# Designing a minibinder against a BFN domain-containing protein from Nitrospirota

Target sequence: MEEHAPQTTEPLIQLEVNRVVEDSTTDTRIVVLTRADGASDLFMVWVGASEGEAIRRALDTSTTPRPMSHDLIKSFGEHLGVKMERAVLTDVKSSTYYATVFLENKGVVRTIDSRPSDAFALALRCRAPIYVTQDVWTRRSGQNLDAWLSKLETKNIGAQEV

Starting binder sequence: SRRRRREMIDLLELVERYLIARIKEVERRLARAEERGDPEEQIMIYRVQLRSLRNALGKARRILRRLRAMQ

All structures and outcomes described here were computed from a structural model, and none was verified by measurement.

## The two binder helices

The first variant combined L11Q, K59N and M70V, and the predicted outcome was a large decline in binding. Binder Leu11, on helix 1, had nestled against target Val21, Val32 and Trp148. On helix 2, Lys59 had formed a salt bridge with target Asp146, and Min the same helix the target's Gly158 had been met by Met70. The variant could not be placed reliably on the target, so no single substitution could be blamed. The starting design remained the parent sequence, which was replaced only when a variant improved on it.

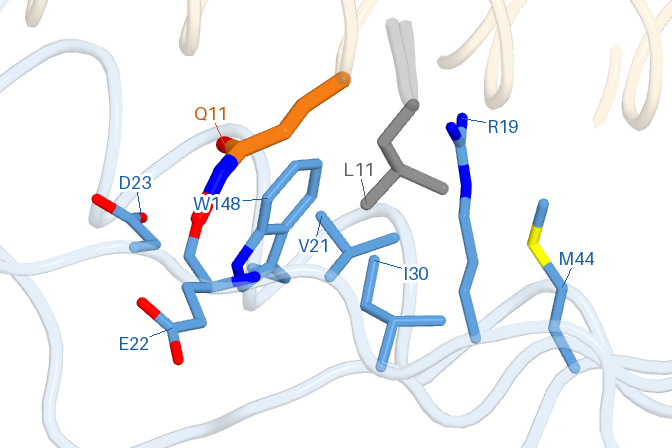
L11Q near target Val21, Met44 and Trp148, with the old side chain in gray, the new one in orange and target residues in blue. Throughout, dashed lines are the polar contacts of just the one model drawn; the discussion ignores those that don't recur across predictions.

E7L, placed in the parent sequence, seemed unfavorable to predicted binding. Binder Glu7 had no lasting target contact, and leucine only grazed target Arg19. The contacts did not explain the loss.

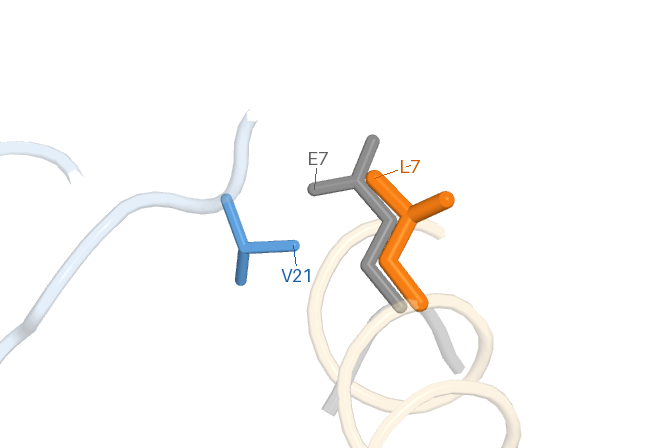
E7L near target Val21.

Together, L14M and I23R strengthened predicted binding. Binder Met14 kept leucine's contact with target Leu42 and also reached target Arg19, while position 23 engaged the target neither before nor after. Methionine's longer, flexible side chain may have helped, although its effect was not isolated. Both substitutions entered the parent sequence.

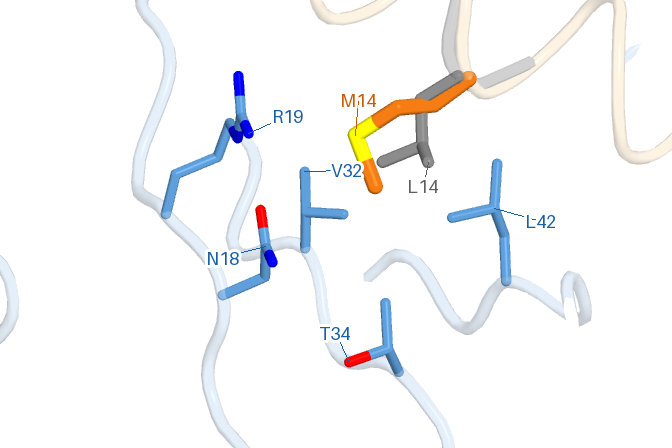
L14M beside target Arg19 and Leu42.

Binding was next modelled for R4Y, R22K and I63M, and the result was a loss relative to the parent sequence. Binder position 4 traded a salt bridge with target Glu22 for contacts with target Ser24 and Ile157. Binder Met63 lacked isoleucine's packing against target Leu149, and position 22 stayed unengaged. Either lost contact could have mattered.

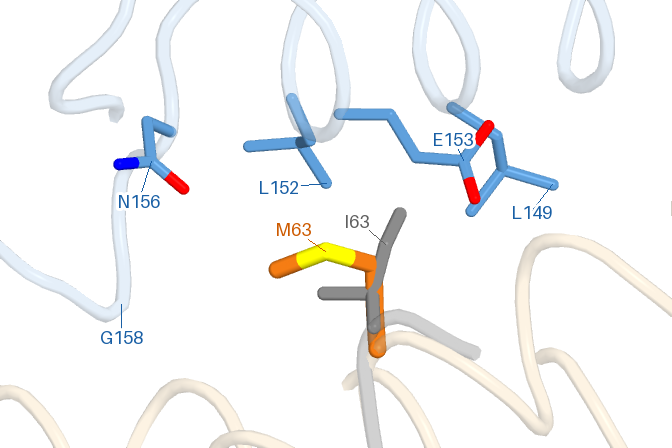
I63M beside target Leu149, Leu152 and Glu153.

## The hydrophobic surface around target Trp148

The variant with L11W and A60L was predicted to be strongly detrimental. Binder Trp11 touched the same target residues as leucine had (Val21, Val32, Met44 and Trp148), and position 60 still met target Leu149. Elsewhere, binder Arg4 lost its salt bridge and binder Val15 left target Leu42, suggesting that the added bulk disturbed the fit.

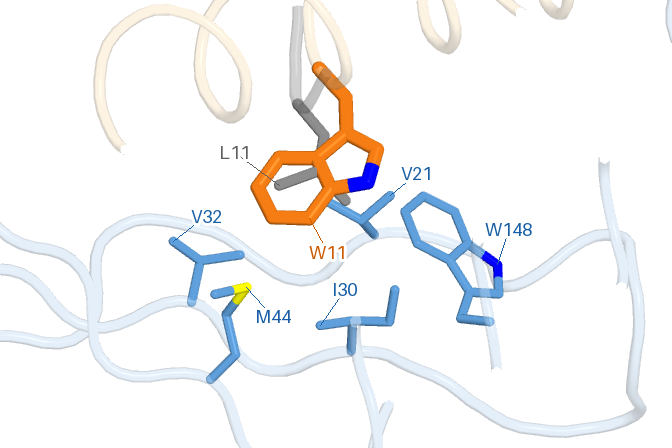
L11W among target Val21, Val32, Met44 and Trp148.

Judged against the parent sequence, R4E with V15I conferred essentially no change in predicted binding. Binder Glu4 put a negative charge beside target Glu22 in place of the salt bridge. Binder Ile15 kept target Leu145 and exchanged target Leu42 for Met44 and Trp148. Better packing may have offset repulsion, or both effects may have been small.

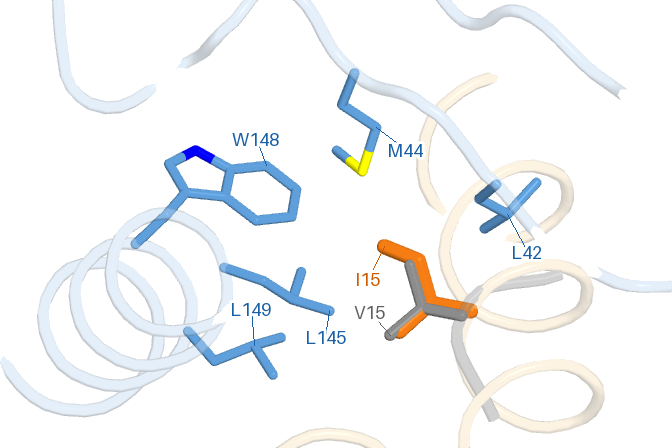
V15I among target Leu42, Met44, Leu145 and Trp148.

The substitutions M8V and I63N were made together, and predicted binding stayed about the same. Binder position 8 moved its contact from target Trp148 to Leu152. Binder Asn63 hydrogen-bonded to the backbone of target Leu149 and Glu153, perhaps compensating for the packing that isoleucine had supplied there.

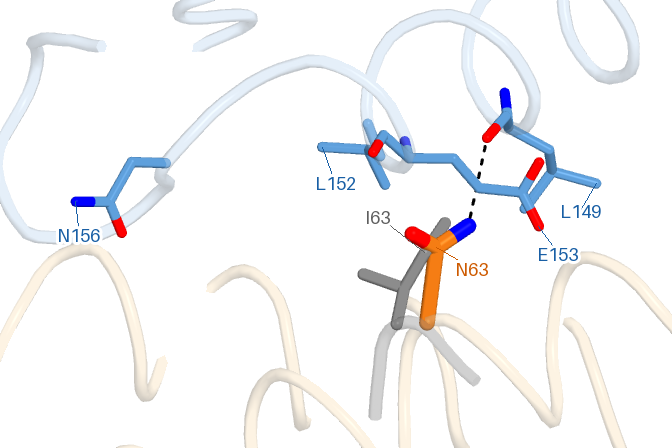
I63N beside target Leu149, Leu152 and Glu153.

## Helix 1 and the target's loops

Y18L with R22K appeared inconsequential for modelled binding. Binder Leu18 still lay against target Asp41 and Leu42 but, unlike tyrosine, did not reach target Leu145. Binder Lys22 gained a salt bridge with target Asp41, showing that a new charge pair need not bring a net gain.

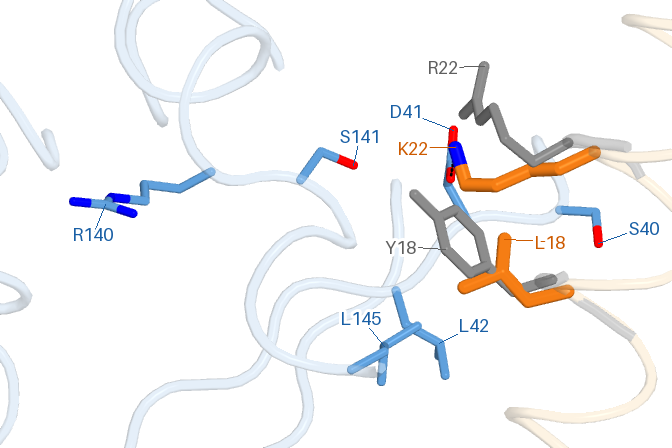
Y18L and R22K near target Asp41, Leu42, Arg140 and Leu145.

L11A, L19A and R22Q together weakened predicted binding. Binder Ala11 retained only target Val21 among leucine's partners, and binder Ala19 nearly lost touch with target Leu145. Although binder Gln22 hydrogen-bonded to target Arg140, the binder shifted on the target, and its Met8 left target Trp148. Trimming both leucines probably removed useful hydrophobic packing.

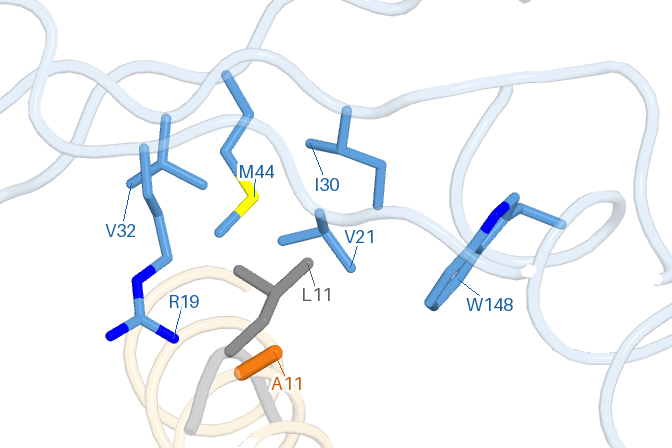
L11A near target Val21, Val32, Met44 and Trp148.

## The margins of the interface

For S52L, the computed verdict was neutral. Neither serine nor leucine at this helix 2 position held a target contact. A salt bridge appeared between binder Arg5 and target Glu161 without evident benefit.

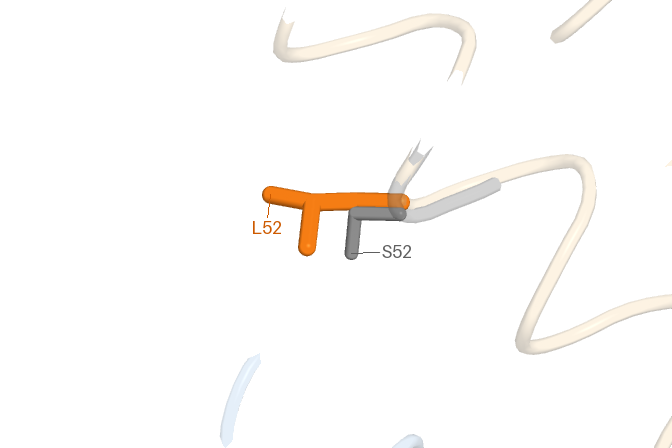
S52L, with no target residue close enough to be drawn.

Compared with the parent sequence, R3K made no appreciable difference to predicted binding. Binder Arg3 had sat near the like charge of target Arg56, whereas lysine had no persistent partner. Any repulsion there was probably minor.

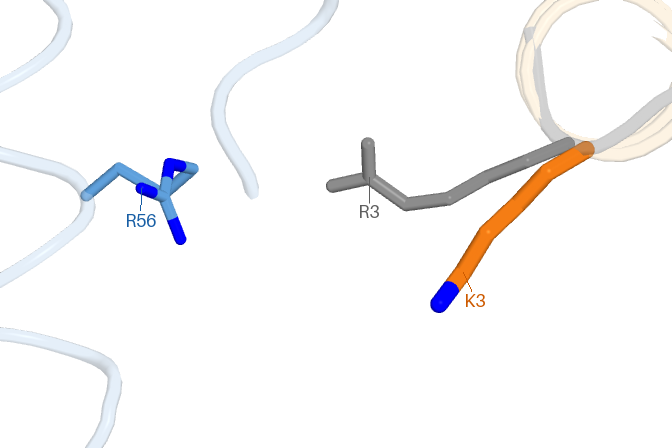
R3K near target Arg56.

## The sites facing target Asp41 and Glu153

The single substitution Y18S was made, and the outcome was an improvement in predicted binding. Tyrosine had rested against target Asp41, Leu42 and Leu145. Serine gave up the last of these but hydrogen-bonded to target Asp41 and the backbone of target Leu42. A small hydroxyl side chain seemed to suit this loop's polar groups, which the earlier leucine could not have bonded with. Binder Arg29 also gained a hydrogen bond to target Thr138, and Y18S was carried forward.

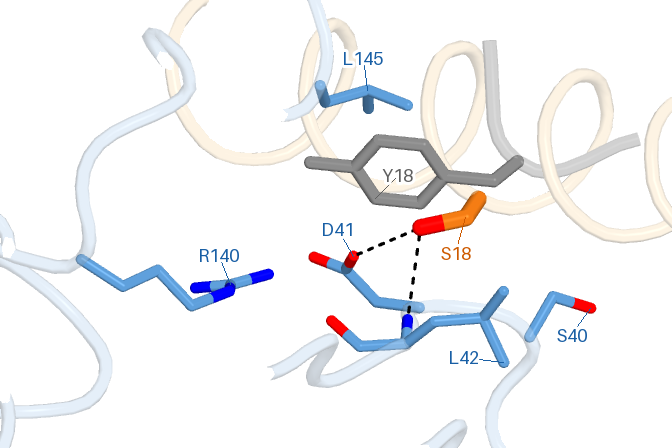
Y18S beside target Asp41, Leu42 and Leu145.

In the new parent sequence, R17Q with R62M appeared unfavorable to predicted binding. Binder position 17 only brushed target Ser40 in either form. Binder Arg62, however, had formed a salt bridge with target Glu153 that uncharged methionine could not keep, making R62M the likelier cause.

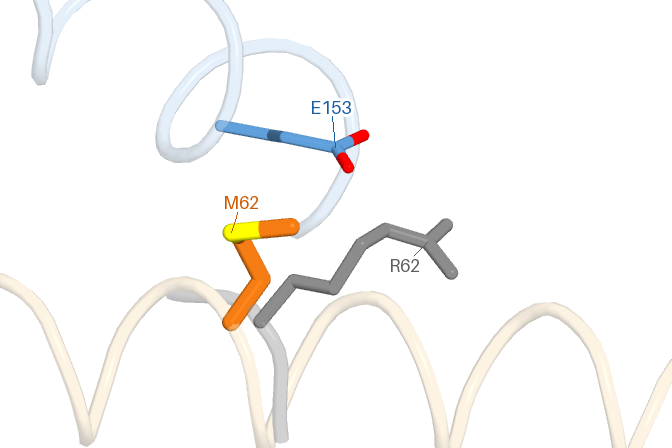
R62M beside target Glu153.

R66E alone greatly weakened predicted binding. Binder Arg66 had donated a hydrogen bond to the backbone of target Glu153, and glutamate held no contact. A carboxylate cannot donate that bond, and it may also have been repelled by the acidic target residue.

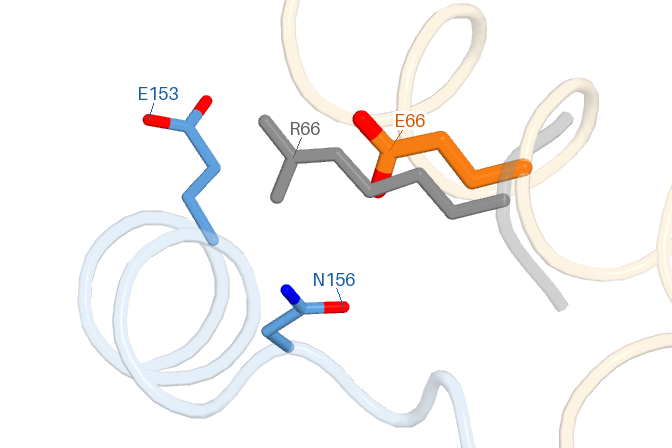
R66E near target Glu153 and Asn156.

## Along the target's helices and strands

Modelling D10E with R29K gave binding roughly at parity with the parent sequence. Either acid at binder position 10 only skimmed target Arg19. Binder Lys29 lost arginine's hydrogen bond and packing with target Thr138, suggesting that this contact contributed little.

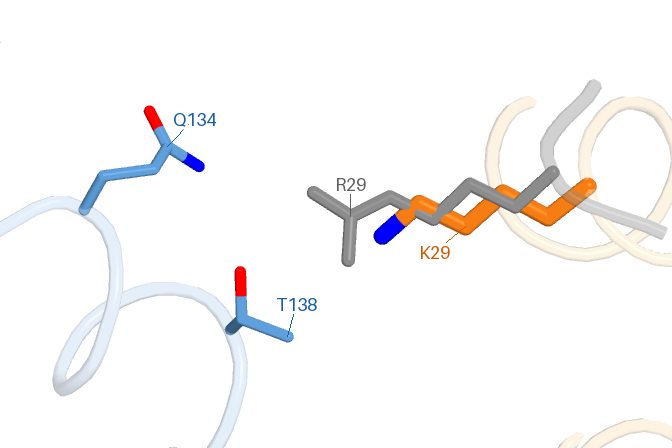
R29K near target Gln134 and Thr138.

The predicted verdict on L11Y with R66K was detrimental. Binder Tyr11 added target Ile30 and Val32 to its contacts, but binder Val15 lost touch with target Met44. Binder Lys66 kept the positive charge without the backbone hydrogen bond to target Glu153. Aromatic bulk, the missing bond or both could have been responsible.

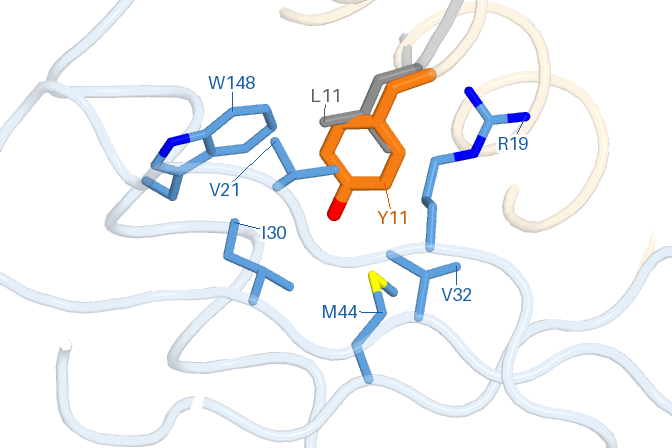
L11Y among target Val21, Ile30, Val32 and Trp148.

Judged against the parent sequence, R3K, E27K and A56M conferred improved predicted binding. Binder Ala56 had scarcely reached target Asp146 and Leu149, whereas methionine packed against both and against target Leu145. Neither new lysine held a target contact, and R3K alone had been neutral. Filling space beside the target helix was thus the likeliest explanation, though E27K could have contributed. All three substitutions were kept.

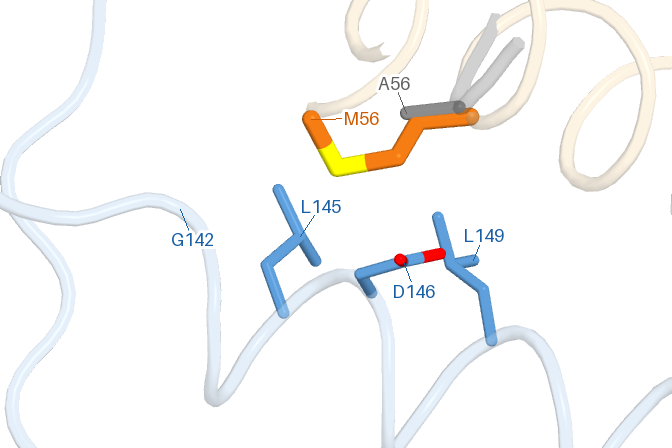
A56M beside target Leu145, Asp146 and Leu149.

R5I, M14Q and L19R were then introduced, and predicted binding declined steeply. Binder Ile5 gained contact with target Glu161, and binder Gln14 hydrogen-bonded to target Arg19. However, the binder's new Arg19 lay near the positive charge of target Arg140, and binder Ser18 lost its hydrogen bond to target Asp41. Repulsion and a disturbed loop contact plausibly outweighed the gains.

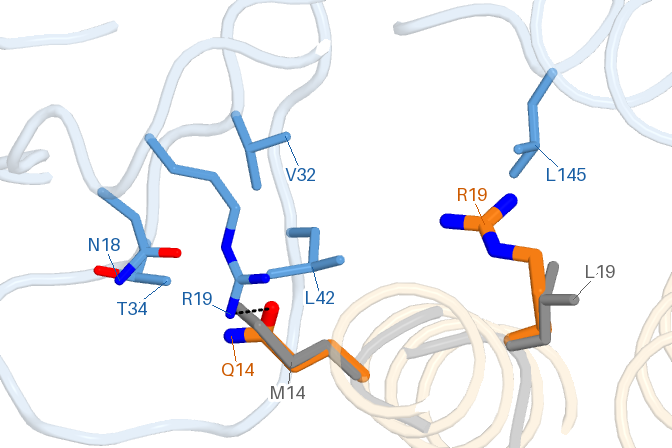
M14Q and L19R near target Arg19, Leu42 and Leu145.

## The interface as a whole

The best design carried R3K, L14M, Y18S, I23R, E27K and A56M, and it was predicted to bind far better than the starting design.

Final binder sequence: SRKRRREMIDLLEMVERSLIARRKEVKRRLARAEERGDPEEQIMIYRVQLRSLRNMLGKARRILRRLRAMQ

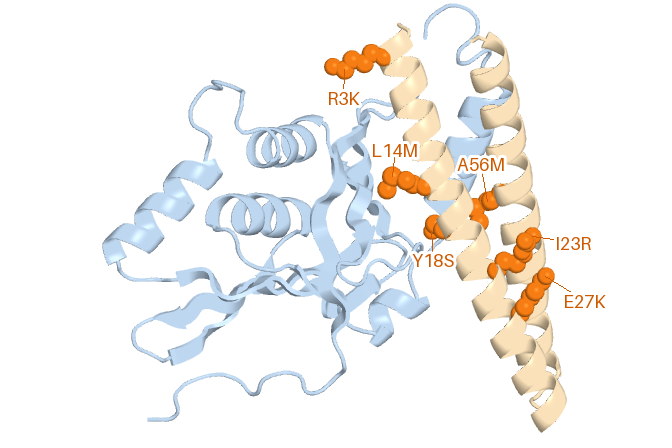
The final complex, with the target in pale blue, the binder in pale orange and side chains that differ from the start as orange spheres.

On binder helix 1, the predictions favored a hydrophobic face of Met8, Leu11, Leu12, Met14 and Val15 against target Val21, Leu42, Met44, Leu145 and Trp148. Beside it, they favored a small hydrogen-bonding residue, binder Ser18, at the target's Asp41 loop. Every variant that made binder position 11 polar, tiny or aromatic fared worse, although each carried other substitutions.

On binder helix 2, the favored design set Met56 and Ile63 against the target helix around Leu149, with asparagine tolerated at position 63 alongside M8V. Binder Lys59 and Arg62 paired with target Asp146 and Glu153, and binder Arg66 bonded to the target backbone. The predictions argued most directly against glutamate at binder position 66 and, less certainly, against removing the charge at position 62 or placing arginine at position 19.